# Designing an antibody Fv against a bacterial toxin

The target is a bacterial toxin, possibly a single domain of it: MRVVKETFGFDWDEGNREKPRSHGLTPEETEEAFFDENKVAFADWKHSAKEQRITLLGKTKKGRLLNITYMIRAKKIRIITARPINRKEVALYEKAA

The starting Fv, numbered sequentially along its heavy (H:) and light (L:) chains: VH: EVQLLESGGGLVQPGGSLRLSCAASGFTFNSRLMSWVRQAPGKGLEWVSAIRSKKPKQYYADSVKGRFTISRDNSKNTLYLQMNSLRAEDTAVYYCAKHYLFDYYWGQGTLVTVSS VL: DIQMTQSPSSLSASVGDRVTITCRASQSGFVEFNWYQQKPGKAPKLLIYALPQRDSGVPSRFSGSGSGTDFTLTISSLQPEDFATYYCQQSYPSRRQTFGQGTKVEIK

Here is the predicted structure of the unmutated complex.
Amino acid sequence: MRVVKETFGFDWDEGNREKPRSHGLTPEETEEAFFDENKVAFADWKHSAKEQRITLLGKTKKGRLLNITYMIRAKKIRIITARPINRKEVALYEKAA
Amino acid sequence: EVQLLESGGGLVQPGGSLRLSCAASGFTFNSRLMSWVRQAPGKGLEWVSAIRSKKPKQYYADSVKGRFTISRDNSKNTLYLQMNSLRAEDTAVYYCAKHYLFDYYWGQGTLVTVSS
Amino acid sequence: DIQMTQSPSSLSASVGDRVTITCRASQSGFVEFNWYQQKPGKAPKLLIYALPQRDSGVPSRFSGSGSGTDFTLTISSLQPEDFATYYCQQSYPSRRQTFGQGTKVEIK
């Protein structure tokens, strides 16, 4: 049997900690969207594998739908922007759900 | 530390049934999507089924739909695969797997042999 | 369903060679594209996750690249321990998985 440790997490610092708050979101609410089992994700970049940004459509525990732009580095999710979902995006989320 | 231990494999005749179990520890089982992946001898990996943690919704590969049932018992930290109407092509090592964000964690597998 | 086609299905190479394995998806838009290494009798080991991220402890000689429908795993200098079968994998939608058929790398 192979034993492994869960090491994935979120990367918050002074550069991004306040981004969610400009839309009335806490960092914790933003993180919840990544655990939405109905989440949908799209690649934003066509060529830079090192700096690929991903757009996530995901729901918080309270049911709020978010659009989150993030990147991954060293098993850490760095949230770049987070905002409420817009009308066009609702259809994308519901179609994939 | 994450541990996944499959059991319940064995030899069974075509048309028979078998139930696989996966004992999980070292993580919050009731908040993780769980899945089964199989590998026939000398062949590649094939996803079989997945089950959500909340309001359990089940997903199946077309090759097993209607014959296999995935389930979970969150009080026992255990994932199950009920396999009915088994066929020779179901012969494989069956791996239990879990998601956490963008990682997959695998068990060691349990062998199912369907043969006359 | 999405199909994942790997090429080549097998190859022989010498220690020190640069090895390239490709995987083509029948649809584009994937964000969860992974590469696995599997040795006989062992469970698959994750090498590259959420392309192009290397998993913890994976040597830097392994790298992943690609976008759209075409994806590549490269081993820059093949080592004896890299003798294995390699699989690509995608998740779209995230609860359904598709694996490539595998590429067997044999040491010459």

Every structure and binding outcome here comes from computation, not experiment.

## The CDR3 loops

The first variant, H:F102P, is predicted to bind far worse than the starting design. In CDR-H3, H:Phe102 rests against the target's Phe8, Tyr70, Ile72 and Ile77 (residues without a prefix are always the target's). With proline, the complex cannot be modelled reliably. Proline offers less hydrophobic surface and constrains the backbone, and either could spoil the fit.

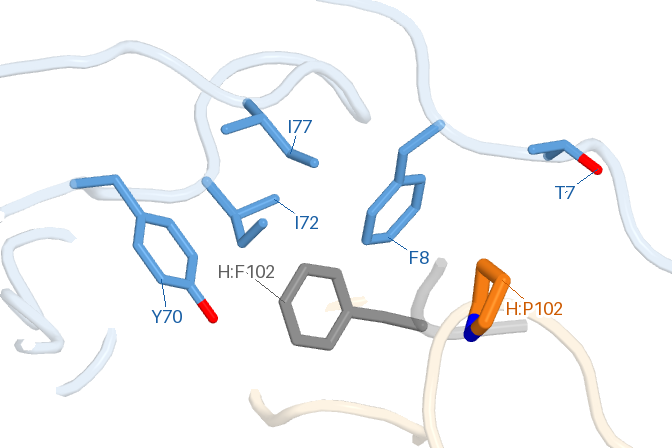
H:F102P beside Phe8, Tyr70, Ile72 and Ile77, with the old side chain gray, the new one orange and target residues blue. Here and below, any dashes link polar atoms that lie close in one sampled model; the text counts only contacts that most of the models share.

L:Y92I leaves predicted binding essentially unchanged. Neither side chain at this CDR-L3 position touches the target consistently, so there seems to be little to lose in this pose. A few contacts elsewhere lapse, including L:Val31 with Phe42. The starting design remains the current lead.

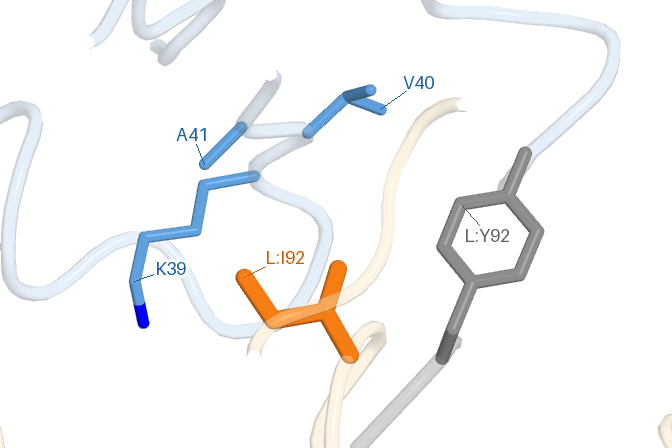
L:Y92I with Lys39, Val40 and Ala41.

## The charged rim

H:R52K/L:G29H/L:Y49F is predicted to bind about as well as the current lead and is not kept. In CDR-H2, H:Lys52 still touches Glu37 and hydrogen-bonds to Asn38, but lacks the arginine's salt bridge. In CDR-L1, L:His29 reaches Phe42. Framework residue L:Phe49 stays against Phe8 while losing Ile72 and Lys75, including the tyrosine's hydrogen bond to the Lys75 backbone. The salt bridge from H:Asp103 to Lys75 also goes. These changes may offset one another, or each may matter little.

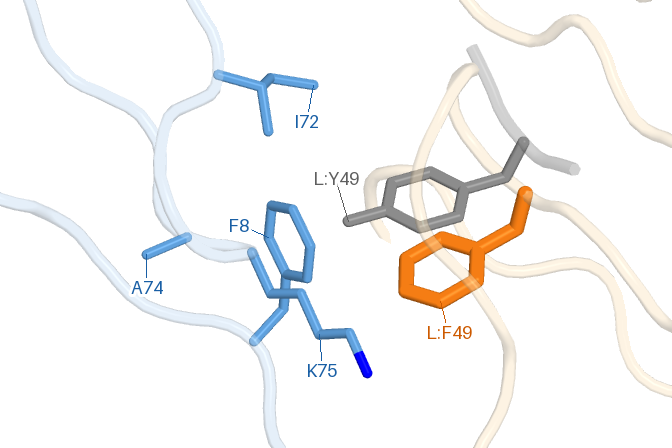
L:Y49F with Phe8, Ile72, Ala74 and Lys75.

H:R32F brings a predicted loss and is dropped. H:Arg32, in CDR-H1, forms a salt bridge with Glu6, which an uncharged ring cannot replace. The Fv also repositions, and H:Val2 loses its backbone hydrogen bond with Val4. The charge pair probably helps hold the target's N-terminal stretch against the heavy chain.

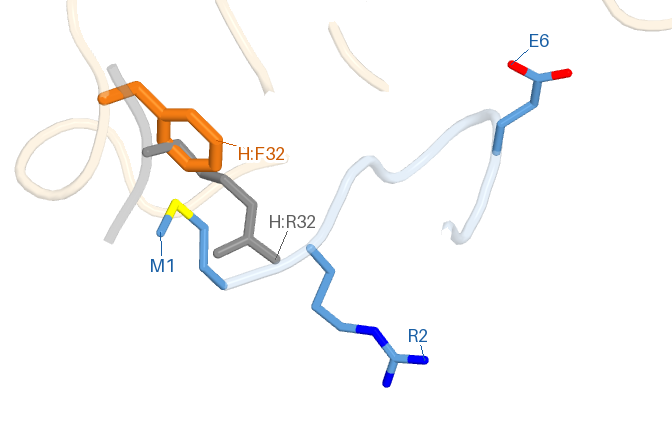
H:R32F with Met1, Arg2 and Glu6.

H:S31D/H:K55S/H:H99R is predicted to bind better and becomes the current lead. Positions H:31 in CDR-H1 and H:55 in CDR-H2 make no lasting target contact before or after. In CDR-H3, H:Arg99 lands near Lys39, a like-charge pairing that would normally be unfavorable. H:Phe102 does extend its reach to Phe34, but the contacts do not clearly explain the gain, and no single edit can be credited.

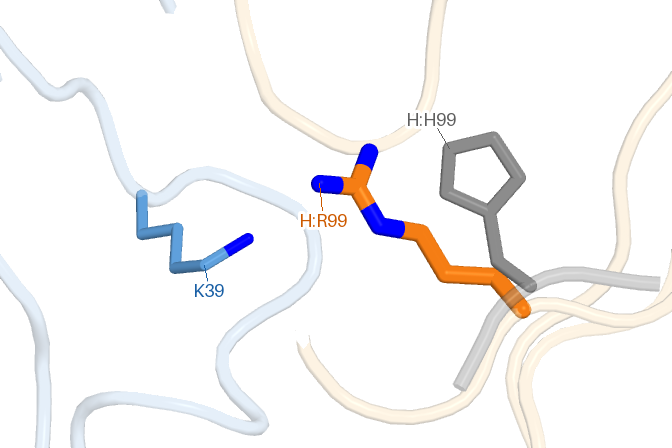
H:H99R with Lys39.

## CDR-L2, CDR-H2 and CDR-L1

For L:L51P, the prediction is a large loss. L:Leu51, in CDR-L2, only grazes Gln52, yet the proline variant has no dependable docked arrangement. So slight a contact cannot account for this. More plausibly, proline distorts the loop and disturbs neighbors that face Ile72 and Lys75.

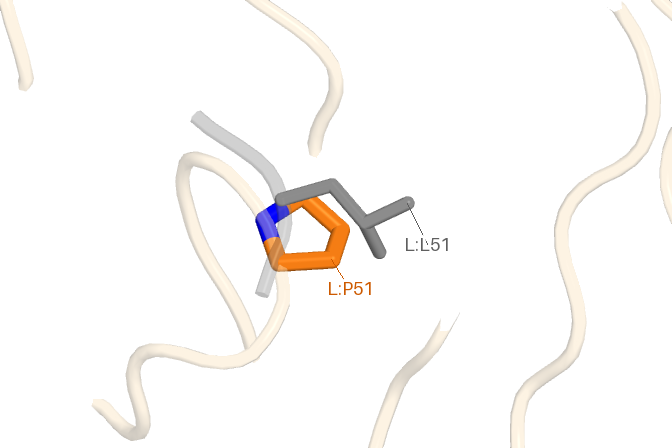
L:L51P, with the variant laid onto the earlier design's pose and no target residue close enough to draw.

H:R52G gives a predicted gain and is carried forward. H:Arg52 lies against Glu37 and forms a salt bridge with it, whereas glycine hardly reaches it. Removing a contact therefore helps, and the contacts alone do not say why. An exposed salt bridge can be worth little after the cost of shedding water, and glycine may leave room for other residues to approach this loop of the target.

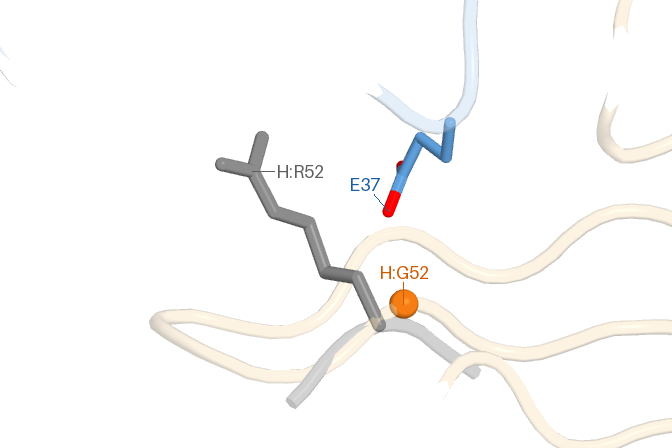
H:R52G with Glu37.

L:F30Y makes no appreciable difference to predicted binding and is not adopted. Both rings sit against Phe42 from CDR-L1, so the added hydroxyl seems to contribute little. L:Gly29 gains a backbone hydrogen bond with Ala43 and L:Pro52 meets Gln52, without changing the outcome.

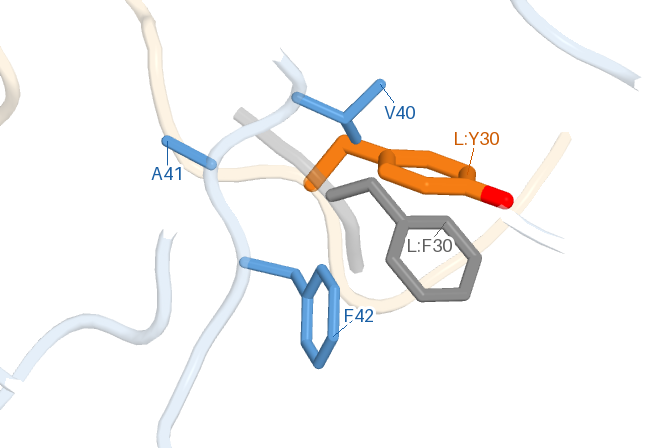
L:F30Y with Val40, Ala41 and Phe42.

## CDR-H3 and the loops around it

H:L101N is predicted to bind far worse, so the current lead stands. H:Leu101 nestles among Phe8, Phe10, Phe35 and Ile77, and with asparagine no reliable complex emerges. The side chains are similar in size, which points to polarity as the problem: an amide gives up hydrogen bonds to water and finds little compensation among nonpolar groups.

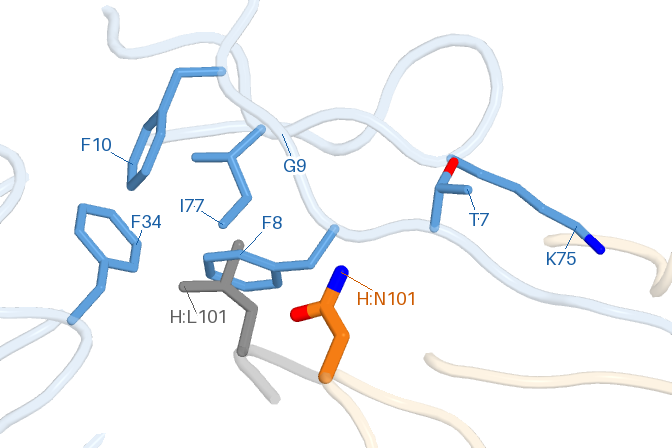
H:L101N with Phe8, Phe10, Phe34 and Ile77.

A large predicted loss follows H:L101F/L:G29D/L:F30N. H:Phe101 keeps Phe8 and Ile77 but trades Phe10 and Phe35 for Phe34 and Lys39, as though the ring cannot sit where leucine does. L:Asp29 and L:Asn30 merely brush Ala41, and the contact with Phe42 disappears. H:Tyr59, which hydrogen-bonds to Glu37 in the current lead, lets go as well. Poor shape in CDR-H3, added polarity in CDR-L1 or both could be responsible.

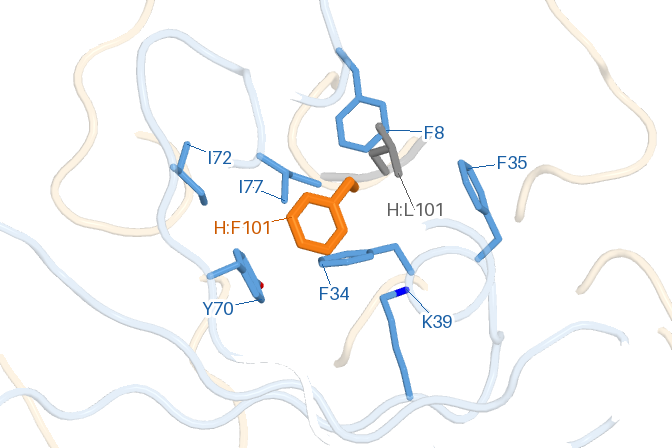
H:L101F with Phe8, Phe34, Phe35, Lys39 and Ile77.

H:G52Q/H:L101N/L:V31G also comes out far worse in predicted binding. H:Gln52 hydrogen-bonds to Asn38 and the Glu37 backbone, and L:Gly31 preserves the valine's backbone hydrogen bond with Ala41. However, H:Asn101 retains only Phe8 of the leucine's partners, and the Fv settles differently, losing the hydrogen bond from H:Val2 to Val4. Since H:L101N is damaging alone, it is the likeliest cause, and the new polar contacts do not rescue it.

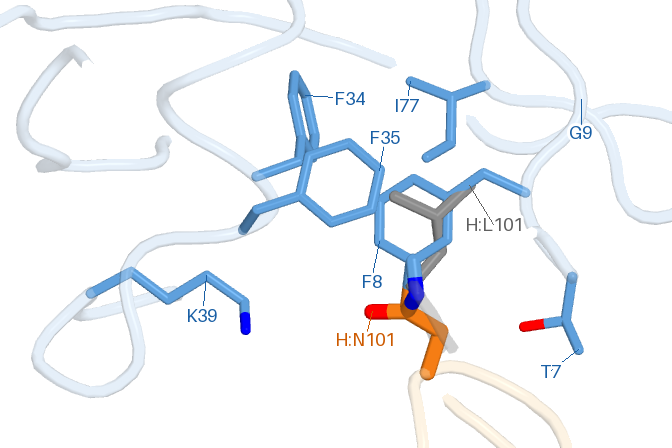
H:L101N with Phe8, Phe34, Phe35 and Ile77.

With H:Y100M/H:F102Q/L:R95I, predicted binding falls sharply. In the current lead, H:Tyr100 covers Glu6, Phe8 and Phe35, while H:Phe102 spans Phe8, Phe34, Lys39, Tyr70, Ile72 and Ile77. L:Arg95, in CDR-L3, hydrogen-bonds to Asn38 and to the backbones of Glu37 and Ala97. The variant yields no trustworthy model of the complex. Losing the aromatic rings and the arginine's polar head is plausibly costly, but their shares cannot be separated.

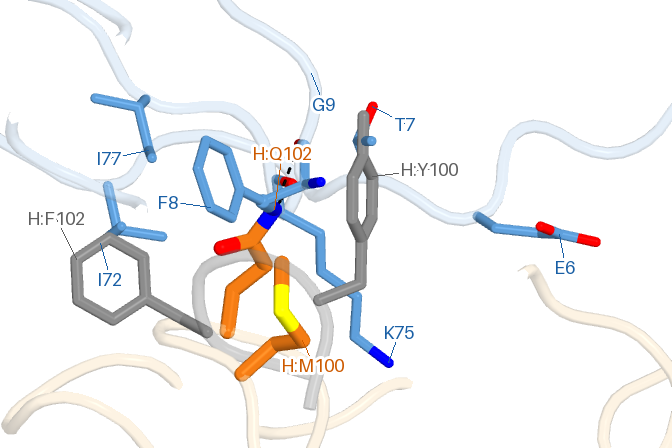
H:F102Q and H:Y100M with Glu6, Phe8, Ile72, Lys75 and Ile77.

H:F102P/L:F30V/L:S94G is another large predicted loss, leaving the current lead in place. In an altered pose, H:Pro102 touches Phe8, Ile72 and Lys75 but misses Phe34, Lys39, Tyr70 and Ile77. L:Val30 leaves Phe42, and its backbone hydrogen-bonds to Trp45. In CDR-L3, L:Gly94 loses the serine's side-chain and backbone hydrogen bonds with Lys39. The proline may be enough to explain the result, given its effect alone.

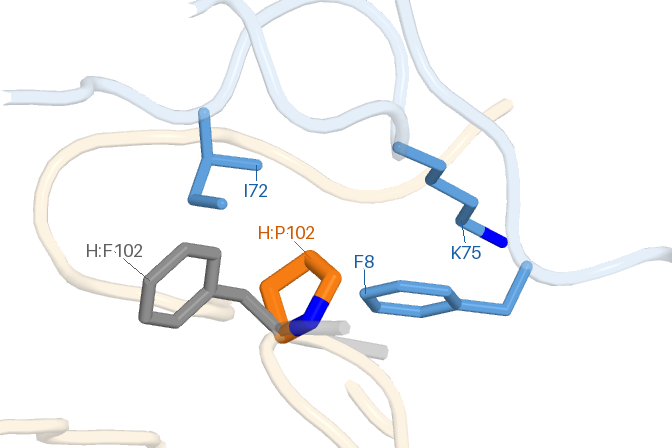
H:F102P with Phe8, Ile72 and Lys75, the old binder laid onto the new pose.

## The light-chain face and the edge of CDR-H3

L:F30V/L:L51F/L:D55E is predicted to bind better and takes over as the current lead. L:Val30 keeps the contact with Phe42, L:Phe51 has no persistent partner, and L:Glu55 in CDR-L2 preserves the salt bridge with Lys75. Elsewhere, L:Gly29 gains a backbone hydrogen bond with Ala43 and H:Phe27 meets Glu6, while L:Tyr49 loses its hydrogen bond to the Lys75 backbone. Subtle reseating may be the reason, though the same Ala43 bond brings no gain with L:F30Y. The credit belongs to the edits as a group.

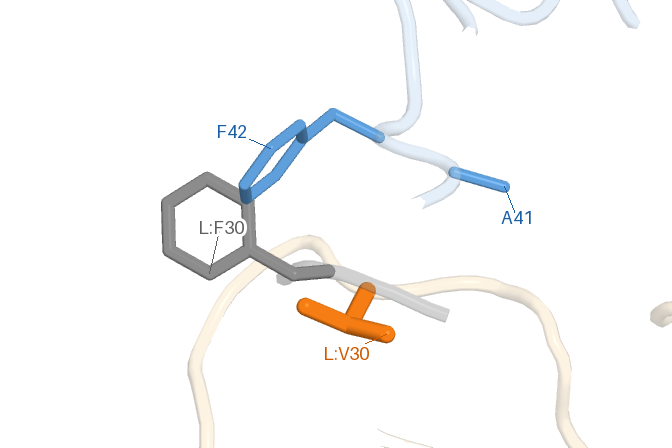
L:F30V with Ala41 and Phe42.

H:Y105S is predicted to bind much worse. At the end of CDR-H3, H:Tyr105 lies along Val4 and Glu6 and hydrogen-bonds to the Lys5 backbone. Serine also has a hydroxyl but makes none of these contacts, suggesting that the ring supplies both surface and reach. The contact between H:Val2 and Lys5 is lost too.

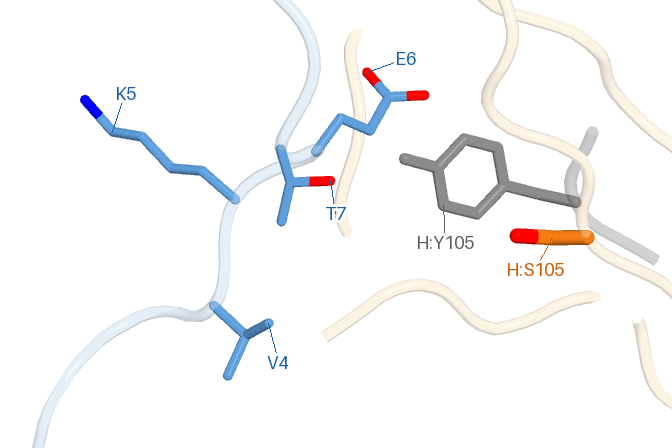
H:Y105S with Val4, Lys5, Glu6 and Thr7.

L:E32I causes a large predicted loss. L:Glu32, in CDR-L1, forms a salt bridge with Lys39, while isoleucine finds no regular partner. This charge pair may be especially valuable because H:Arg99 places another positive charge near the same lysine.

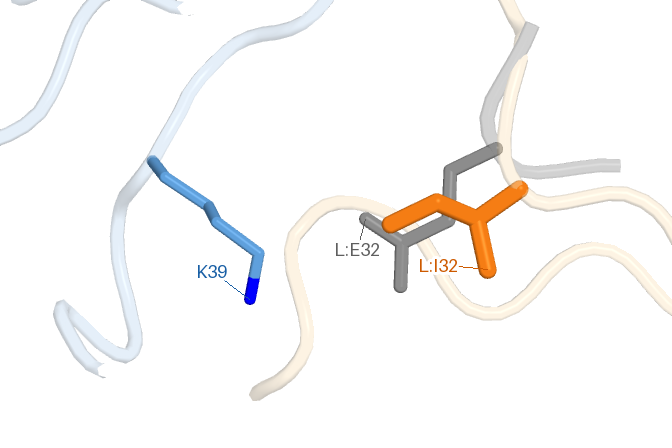
L:E32I with Lys39.

H:L101N, now made on the current lead, is again predicted to bind far worse. The leucine's contacts with Phe8, Phe10, Phe35 and Ile77 give way to an unreliable model. The light-chain edits apparently do nothing to relax the need for a nonpolar side chain here.

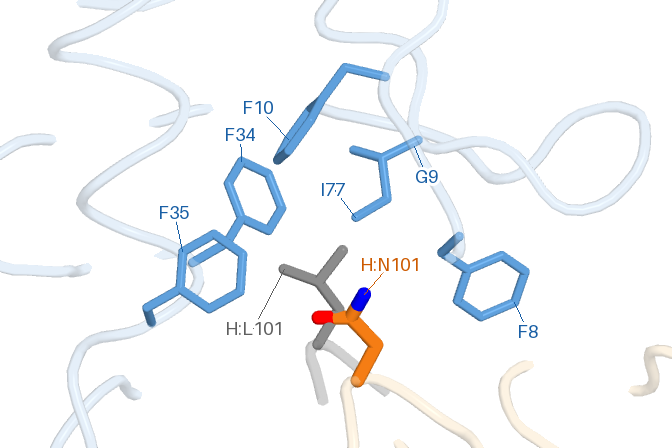
H:L101N with Phe8, Phe10, Phe35 and Ile77.

L:Y92I, neutral on the starting design, now produces a large predicted loss. In the current lead, L:Tyr92 rests against Val40 and Ala96, and isoleucine holds neither. L:Val30 also loses Phe42, and L:Val31 loses its backbone hydrogen bond with Ala41. The tyrosine seems to have become a support for the light-chain face, which shows that an edit's effect can change as the design around it changes.

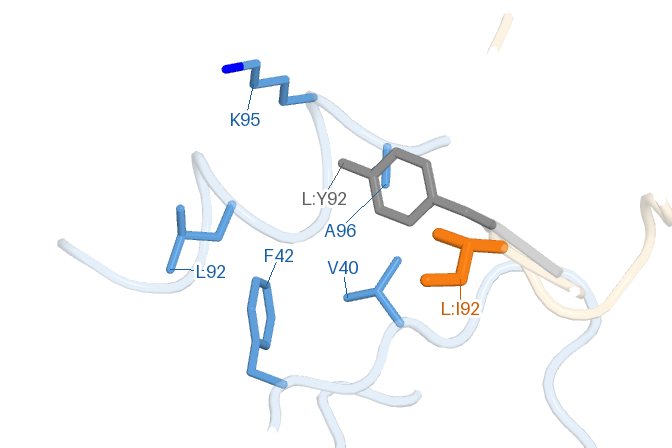
L:Y92I with Val40, Phe42, Leu92, Lys95 and Ala96.

## The whole interface

The best design carries H:S31D/H:R52G/H:K55S/H:H99R/L:F30V/L:L51F/L:D55E. It is predicted to bind far better than the start, and its interface is modelled with confidence.

Its sequence is: VH: EVQLLESGGGLVQPGGSLRLSCAASGFTFNDRLMSWVRQAPGKGLEWVSAIGSKSPKQYYADSVKGRFTISRDNSKNTLYLQMNSLRAEDTAVYYCAKRYLFDYYWGQGTLVTVSS VL: DIQMTQSPSSLSASVGDRVTITCRASQSGVVEFNWYQQKPGKAPKLLIYAFPQRESGVPSRFSGSGSGTDFTLTISSLQPEDFATYYCQQSYPSRRQTFGQGTKVEIK

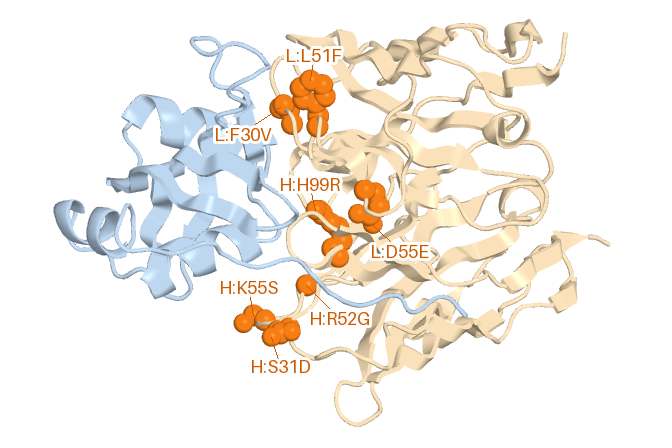
The final complex, with the target pale blue, the binder pale orange and side chains that differ from the start as orange spheres.

The predictions favor a hydrophobic CDR-H3 against the patch formed by Phe8, Phe10, Phe34, Phe35, Tyr70, Ile72 and Ile77. That means leucine at H:101 and phenylalanine at H:102. H:Tyr100 adjoins them, although it is never tested alone. Tyrosines are also favored at H:105, along Val4 to Glu6, and at L:92, against Val40 and Ala96.

Around this core, the predictions favor a positive H:32 facing Glu6 and a negative L:32 facing Lys39. The best design also keeps the acidic H:Asp103 and L:Glu55 beside Lys75, along with backbone hydrogen bonds from CDR-L1 to Ala41 and Ala43 and from CDR-L3 to Glu37 and Lys39. Charge pairing does not help everywhere, since glycine outperforms arginine at H:52. At L:30, valine can stand in for an aromatic ring against Phe42.

The predictions argue against proline at H:102 or L:51, a polar side chain such as asparagine at H:101, smaller replacements for H:Tyr105 or L:Tyr92, and hydrophobic replacements for H:Arg32 or L:Glu32.